# Shaping a Minibinder Against DMP19

The target is a protein from Neisseriaceae that contains the C-terminal domain of the DNA mimic protein DMP19. Its binding site is mostly helical, mixing aromatic and aliphatic side chains with many acidic ones.

Target sequence: MKPIPRNESETDEQFVYTLADRCFAYLERHGEDAGEKLTDEQHTLMAYVFLDSQVQEGGFLQLIATGYGDYIFANPLADSLRRWKIKPTPKILDQVKTLYQRYGAEIEELAGQGSGLEDIRRRYGIFEELDGEYYEASESDIQAVAEYIENEWPKFADLPE

Starting binder, 84 residues: SRRNLMRDPFVYLLHPAFDPRRRRTREEIDRLLDALVRVADARGADEVRRHIEELRRLSLEEIEEVIIAKQAVLLRLWREVQAR

A model of the two together, with the target as the first chain:
Amino acid sequence: MKPIPRNESETDEQFVYTLADRCFAYLERHGEDAGEKLTDEQHTLMAYVFLDSQVQEGGFLQLIATGYGDYIFANPLADSLRRWKIKPTPKILDQVKTLYQRYGAEIEELAGQGSGLEDIRRRYGIFEELDGEYYEASESDIQAVAEYIENEWPKFADLPE
Amino acid sequence: SRRNLMRDPFVYLLHPAFDPRRRRTREEIDRLLDALVRVADARGADEVRRHIEELRRLSLEEIEEVIIAKQAVLLRLWREVQAR
Repeated sequence: MKPIPRNESETDEQFVYTLADRCFAYLERHGEDAGEKLTDEQHTLMAYVFLDSQVQEGGFLQLIATGYGDYIFANPLADSLRRWKIKPTPKILDQVKTLYQRYGAEIEELAGQGSGLEDIRRRYGIFEELDGEYYEASESDIQAVAEYIENEWPKFADLPE
Repeated sequence: SRRNLMRDPFVYLLHPAFDPRRRRTREEIDRLLDALVRVADARGADEVRRHIEELRRLSLEEIEEVIIAKQAVLLRLWREVQAR
């Protein structure tokens, strides 16, 4: 069993992001079938970090406009985070999923036709409140993610060469 | 289940290529584009491959200008490939 690769100086965010980056790098090196060797927890970690990176950068609208709505809302990310005892973020994801089901195809079409994100935001400002709720929840939720990883380390430790 | 989006190599390779929180060198981007081409070729997805090769011709700054639209197109095309 590999020890937890966490430097004492790393924040929870740095730890979570660095570990997810190792999972992404593994998949880059090994290609098509590599994902079957990762645990469900490793896949959840990758999806969570992807979600966080997109929403922190440009809100849920950027996530949807870029085409990743299905990656986040059609997979069991919210349910997985609930199993980790994380509640604020999954509740927000459920609310955004409702808006994604209603507006997602239109948003993706506008983005694919070259509409700028600012123009799309003017039309779909309804997402701004949910962005704000996400930003308020994320600091404590990423701490909870880091804690889960450390408490359940065997489920994250095995990253085949 | 084996084709779900969390385990789809095209989807999770595309994220590292354009992660907004990580700056990448030209070489890192080209390696990720190579991996994406291999995945597209394994499925015979010629139109997806052509869109990936268009990105290879762009500078990093030009990629930043078009990436949202390009990712939306690529992921839409990829959903069609998976549905066949």

All structures and binding outcomes here are predictions drawn from a modeled interface, with nothing measured. Each trial mutates the incumbent, the best binder so far, and is judged against it. Mutations carry forward only when a variant becomes the incumbent.

## The first helix and its surroundings

Trial 1. The binder's Tyr12, in its first helix, rests on the target's Phe24 and Leu27. What comes of changing tyrosine 12 to lysine?

Result: The variant is predicted to bind more weakly. The model cannot place it reliably, which suggests that in these surroundings lysine cannot replace the ring's packing.

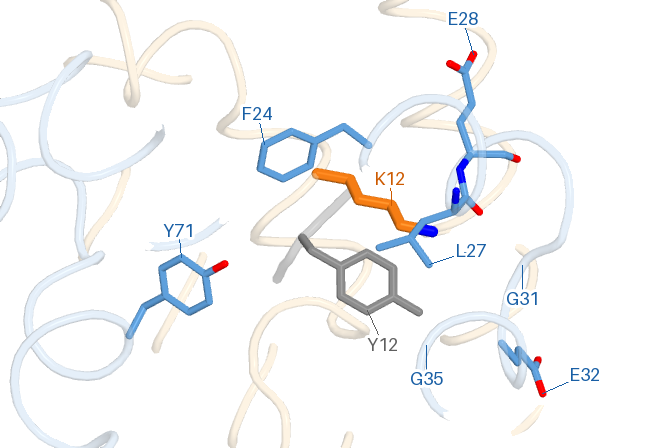
Tyrosine 12 (gray) to lysine (orange), overlaid on the incumbent's pose, with target residues including Phe24 and Leu27 in blue. Only one of the repeated predictions is pictured each time, with dashes for its possible hydrogen bonds; the text counts only contacts that most of the models share.

Trial 2. The binder's loop residue Arg7 pairs with the target's Asp40 and hydrogen-bonds to His43 and the backbones of Gly35 and Leu38. Binder Asp19 (loop) and Arg31 (second helix) graze target Ser53 and Glu28, respectively. What if we combine arginine 7 to leucine, aspartate 19 to leucine and arginine 31 to proline?

Result: Together they are predicted to diminish binding, and no dependable pose emerges. Lost polar contacts or a helix-breaking proline could be responsible, but the effects cannot be separated.

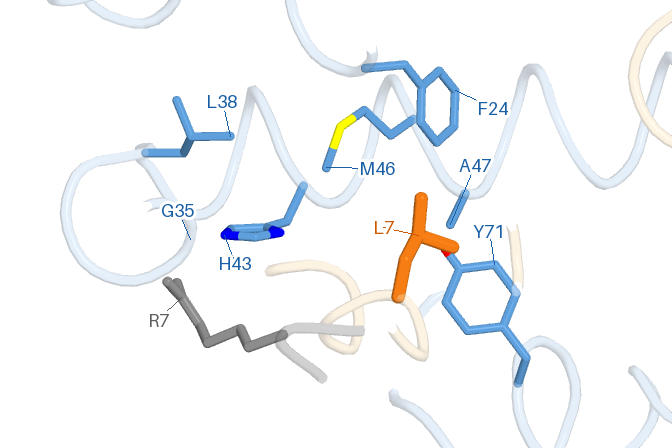
Arginine 7 to leucine, overlaid on the incumbent's pose near target Gly35, Leu38 and His43.

Trial 3. Given those contacts around the target's Asp40 and His43, how does arginine 7 to lysine fare?

Result: Predicted binding is about the same, and the incumbent stays. Lysine loses the hydrogen bonds but keeps the Asp40 salt bridge and His43 packing, which apparently suffice.

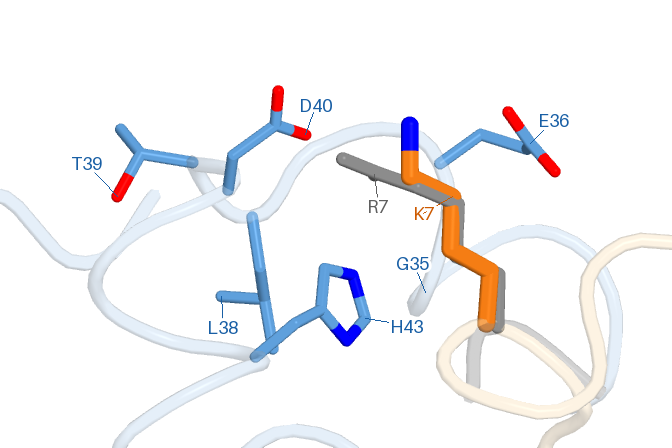
Arginine 7 to lysine, beside target Asp40 and His43.

Trial 4. The binder's Leu13, in the first helix, lies against the target's Leu27 and Glu28. What does leucine 13 to tryptophan do?

Result: The design is less likely to bind, by the model, and its placement is uncertain. The indole ring may be too bulky for this spot.

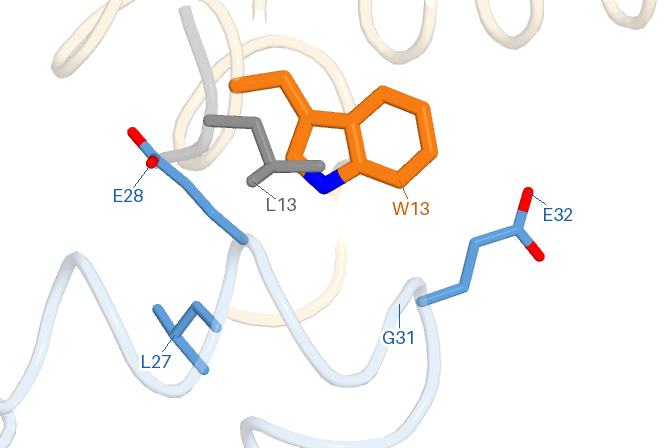
Leucine 13 to tryptophan, near target Leu27 and Glu28.

## The second and fourth helices, alongside the central patch

Trial 5. In the binder's second helix, Val39 only brushes the target's Glu32. What follows from valine 39 to leucine?

Result: The mutation is predicted to boost binding, and this variant becomes the incumbent. Leu39 packs against the target's Gly31 and Glu32, probably because the longer side chain spans a gap. The binder's His15 also gains a hydrogen bond to target Gln54.

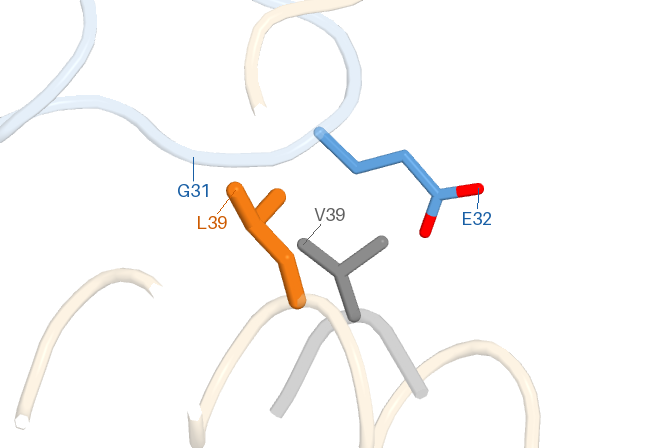
Valine 39 to leucine, with target Gly31 and Glu32.

Trial 6. The binder's Leu75, in the fourth helix, sits against the target's Gly67, Tyr68 and Tyr71. How about leucine 75 to asparagine?

Result: Weaker binding is predicted. Asn75 hydrogen-bonds to the backbone of target Thr66 but gives up the packing, and binder Arg7 loses its salt bridge. The new bond seems a poor exchange for nonpolar contact with the tyrosines.

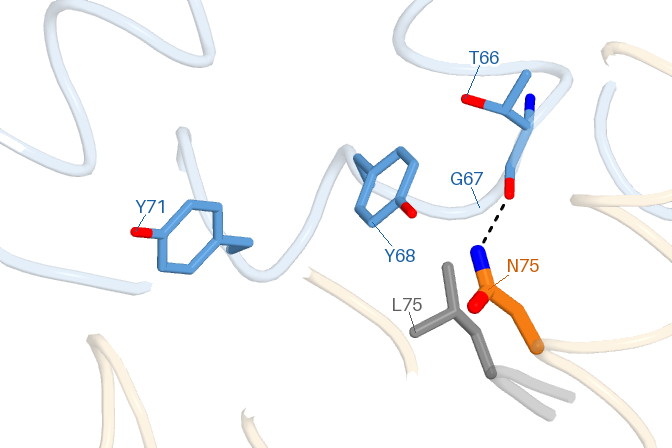
Leucine 75 to asparagine, with target Thr66, Gly67, Tyr68 and Tyr71.

Trial 7. Binder Arg7 engages target Asp40 and His43; binder Tyr12 meets target Phe24, Leu27, Met46 and His43; binder Leu75 covers target Gly67, Tyr68 and Tyr71. What happens with arginine 7 to lysine, tyrosine 12 to lysine and leucine 75 to asparagine together?

Result: The variant is far less likely to bind, by the model, which finds no convincing placement. Earlier trials cast suspicion on positions 12 and 75, though this one isolates neither.

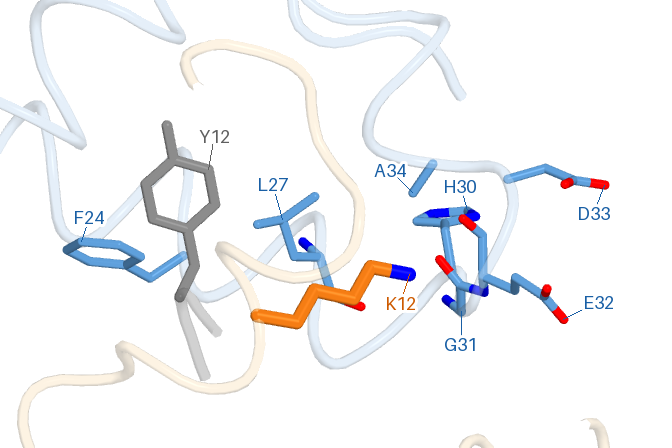
Tyrosine 12 to lysine in the triple variant, overlaid on the incumbent's pose near target Phe24 and Leu27.

Trial 8. Farther along the fourth helix, the binder's Arg79 forms a salt bridge with the target's Asp70. What would you expect of arginine 79 to isoleucine?

Result: It is predicted to diminish binding. Ile79 makes no lasting target contact, and binder Arg31 loses its bridge to target Glu28. Isoleucine presumably lacks the reach and charge this acidic patch calls for.

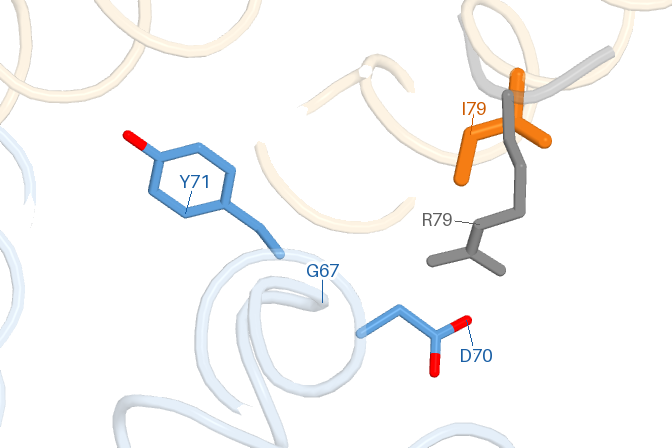
Arginine 79 to isoleucine, near target Gly67, Asp70 and Tyr71.

## The first helix and its flanking loops

Trial 9. In the Leu39 incumbent, the binder's Tyr12 touches the target's Phe24, Leu27 and Met46 and hydrogen-bonds to the His43 backbone. What does tyrosine 12 to lysine do alone here?

Result: The design is predicted to bind far more weakly, with no trustworthy pose. This incumbent seems to depend on tyrosine's packing, its hydrogen bond or both.

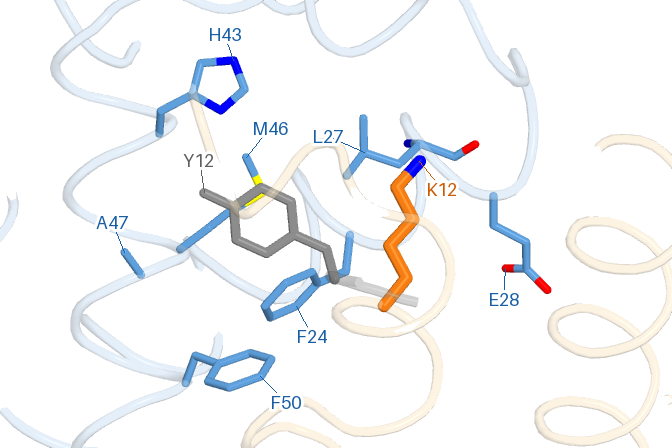
Tyrosine 12 to lysine, overlaid on the incumbent's pose among target Phe24, Leu27, His43 and Met46.

Trial 10. The binder's Arg7 still engages the target's Asp40 and His43. How does arginine 7 to lysine fare alongside Leu39?

Result: Predicted binding is essentially unchanged, so arginine stays. Lysine again keeps the salt bridge and packing, suggesting that either long, positive side chain serves.

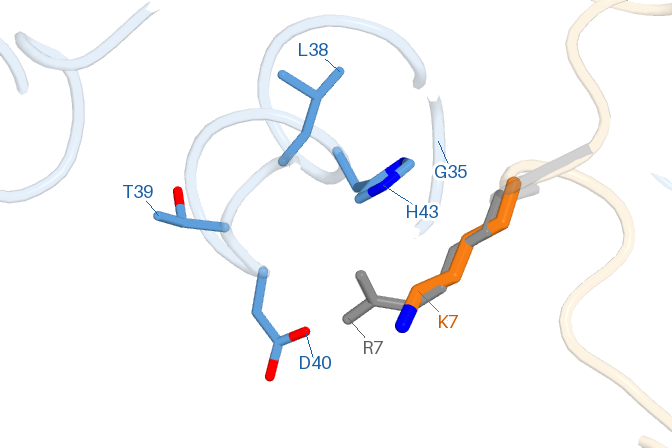
Arginine 7 to lysine, with target Leu38, Asp40 and His43.

Trial 11. The binder's Val11, in the first helix, nestles among the target's Phe50, Tyr68 and Tyr71. What of valine 11 to leucine?

Result: The model makes this variant less likely to bind. Leu11 keeps Tyr71 and has a backbone hydrogen bond to Tyr68, but loses Phe50, while binder His15 loses its bond to target Gln54. Compact valine probably fits these rings better.

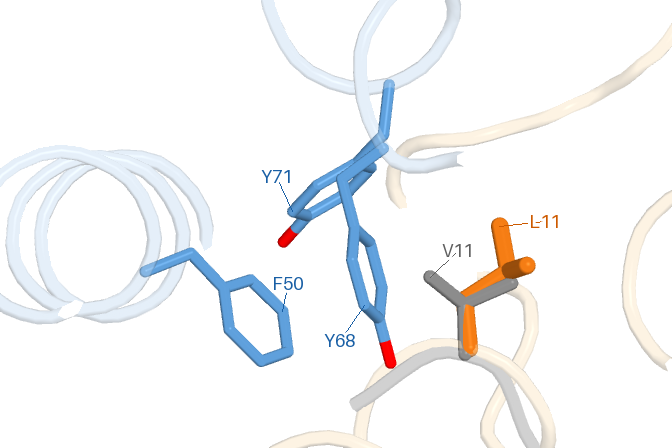
Valine 11 to leucine, among target Phe50, Tyr68 and Tyr71.

Trial 12. In the binder's opening loop, Asn4 skims target Asn75 and Pro76, and binder Met6 contacts target Ala47, Tyr71 and Asn75. The binder's Pro16, in the first helix, meets target Phe24. What if we combine asparagine 4 to tyrosine, methionine 6 to alanine and proline 16 to leucine?

Result: The variant is predicted to bind far more tightly and becomes the incumbent. Tyr4 has no stable contact, Ala6 touches only Asn75, and Leu16 keeps Phe24. Target Ser53 now hydrogen-bonds to binder Asp19 instead of His15. Removing proline may steady the helix, and alanine may let the loop resettle, but no single mutation can be credited.

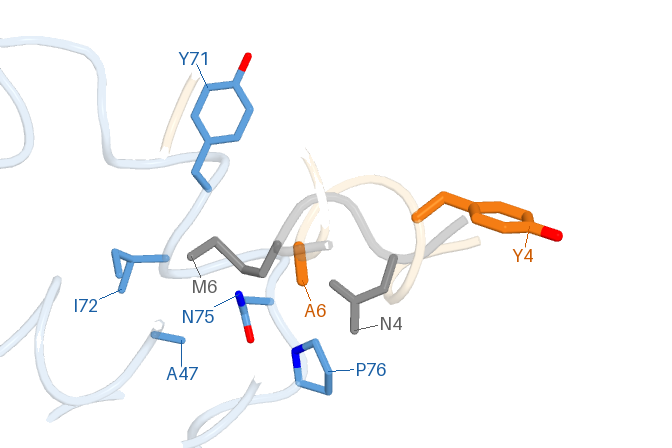
Methionine 6 to alanine and asparagine 4 to tyrosine, near target Ala47, Tyr71, Asn75 and Pro76.

Trial 13. The binder's His15, in the first helix, presses on the target's Phe50, Gln54 and Tyr68, with hydrogen bonds to Gln54 and, through backbone, Tyr68. What does histidine 15 to asparagine bring?

Result: It is predicted to diminish binding. Asn15 preserves the hydrogen bonds but loses packing against Gln54, so the ring's shape appears to matter beyond its polarity.

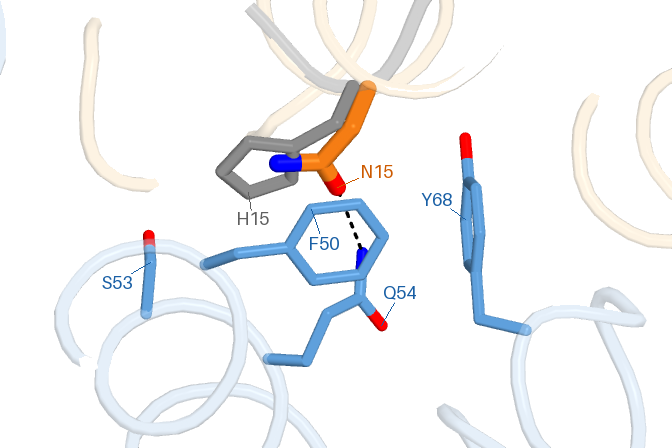
Histidine 15 to asparagine, with target Phe50, Gln54 and Tyr68.

Trial 14. The binder's Arg3, in the opening loop, has no persistent partner on the target. What happens on changing arginine 3 to valine?

Result: The variant is predicted to bind more weakly. Val3 gains contact with target Asp40 and Pro76, but binder Arg7 loses its Asp40 bridge and binder Ala6 its packing on target Asn75. The new contacts may pull the loop out of position.

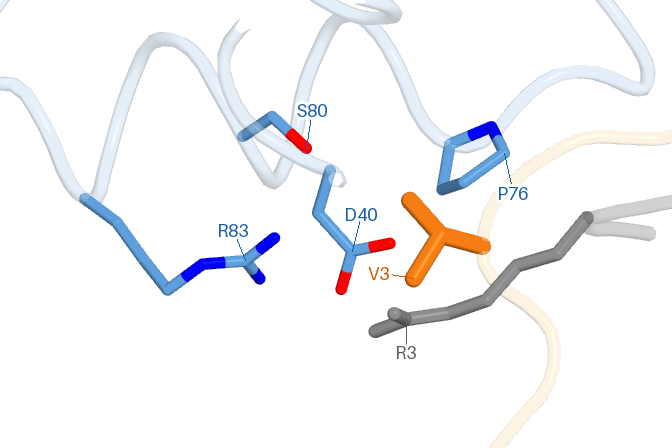
Arginine 3 to valine, near target Asp40 and Pro76.

Trial 15. The binder's Tyr12 now lies against the target's Phe24, Leu27, Met46 and Phe50. What does tyrosine 12 to lysine do in this incumbent?

Result: It is predicted to boost binding, giving a new incumbent. Lys12 packs against target Phe24, Leu27, Met46 and Tyr71, presumably through its hydrocarbon stem, and binder Leu5 gains target His43, Thr44 and Asn75. Only the mutations of trial 12 distinguish this setting from trial 9, so they apparently reshape the interface to accommodate lysine. A mutation's value depends on the sequence around it.

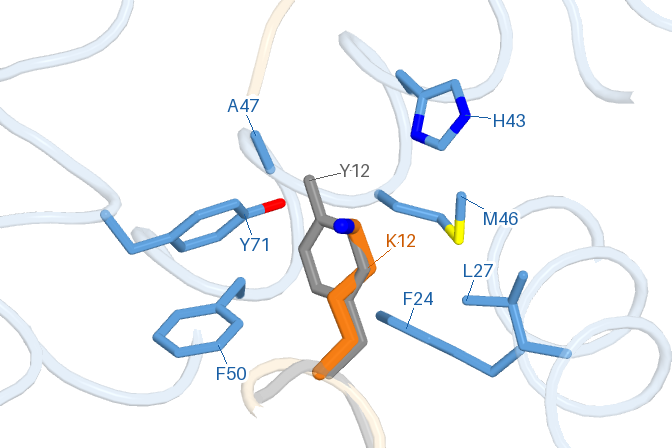
Tyrosine 12 to lysine, among target Phe24, Leu27, Met46 and Tyr71.

Trial 16. In the loop after the first helix, the binder's Asp19 hydrogen-bonds to the target's Ser53. How about aspartate 19 to glutamate?

Result: The design is less likely to bind, by the model. Despite contacts gained elsewhere, Glu19 merely grazes Ser53; its extra length probably spoils the hydrogen bond's geometry.

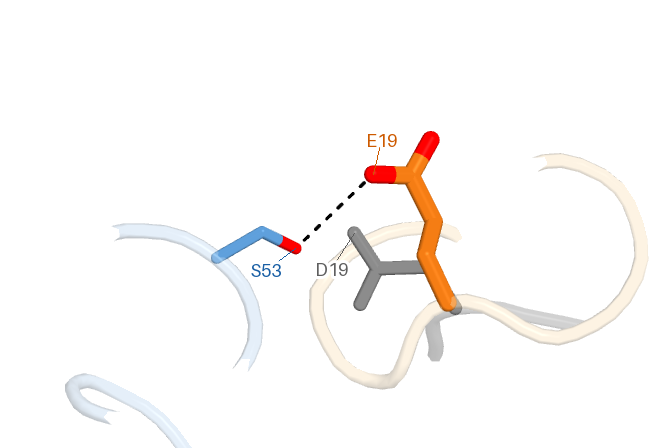
Aspartate 19 to glutamate, beside target Ser53.

Trial 17. The binder's loop residue Ala6 makes a backbone hydrogen bond to the target's Asn75. What comes of alanine 6 to asparagine?

Result: Predicted binding holds about level, and alanine stays. Asn6 makes the same bond, likely because a backbone contact asks little of either side chain.

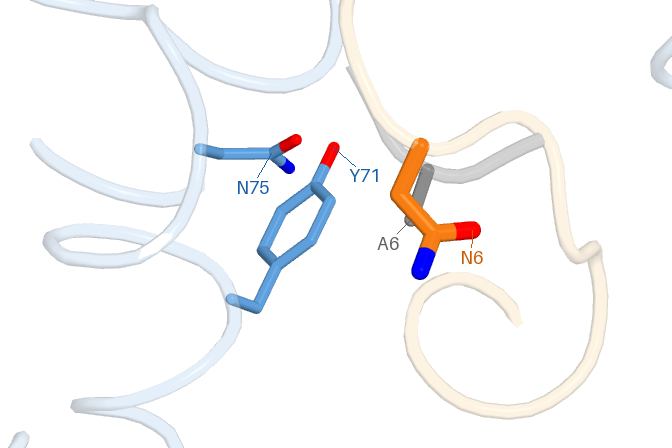
Alanine 6 to asparagine, near target Tyr71 and Asn75.

Trial 18. The binder's Arg7 now runs along the target's Gly35, Glu36 and His43 and hydrogen-bonds to the Leu38 backbone. What follows from arginine 7 to tyrosine?

Result: Far weaker binding is predicted. Tyr7 hydrogen-bonds to target Asp40 and keeps His43 but loses the other contacts, while binder Leu5 leaves target His43 and Thr44. A rigid, neutral ring seems ill suited to an acidic patch that accepts arginine or lysine.

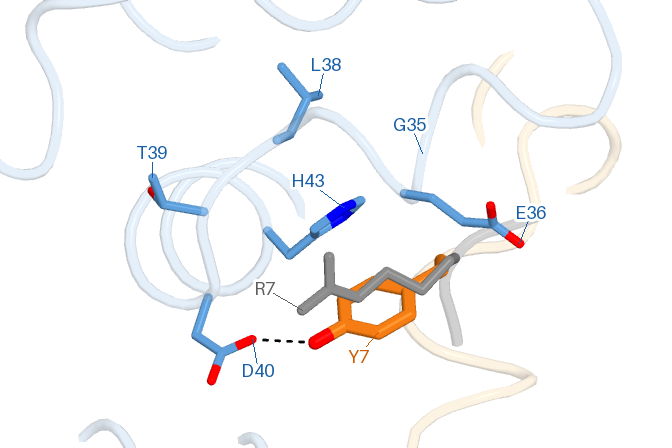
Arginine 7 to tyrosine, with target Gly35, Glu36, Asp40 and His43.

## The whole interface

The best design comes from trial 15 and is predicted to bind far more tightly than the start. It carries asparagine 4 to tyrosine, methionine 6 to alanine, tyrosine 12 to lysine, proline 16 to leucine and valine 39 to leucine.

Final binder: SRRYLARDPFVKLLHLAFDPRRRRTREEIDRLLDALVRLADARGADEVRRHIEELRRLSLEEIEEVIIAKQAVLLRLWREVQAR

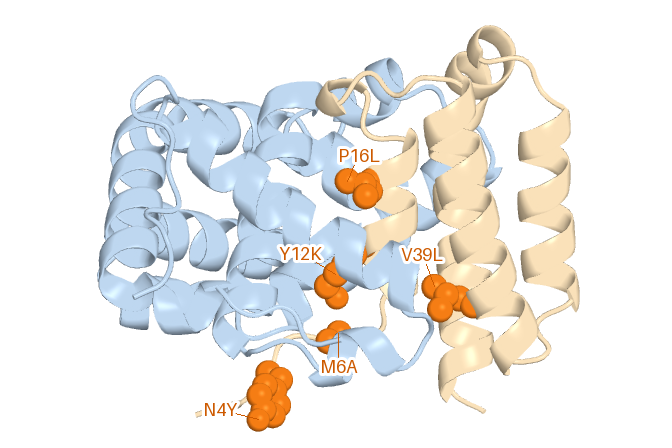
The final complex, with the target pale blue, the binder pale orange and side chains that differ from the start as orange spheres.

What, then, does this target want? The predictions favor a first helix fitted closely to the target's Phe24, Leu27, Phe50, Tyr68 and Tyr71. On the binder, that means compact Val11, leucine at 13, the ring of His15, and Leu16, though the last is tested only together with Tyr4 and Ala6. With that trio present, position 12 favors lysine; without it, tyrosine. Nonpolar packing from binder Leu5, Leu39 and Leu75 extends the patch.

Around it, the predictions favor long, positive side chains facing the target's acids: arginine or lysine at binder position 7, and arginine at 79. Binder Arg21, never mutated, likewise bridges to target Glu13 and Asp52. A short aspartate at binder position 19 suits target Ser53.

The same predictions argue against extra bulk at binder positions 11 and 13, asparagine at 15 or 75, glutamate at 19, valine at 3, and loss of the positive charge at 7 or 79.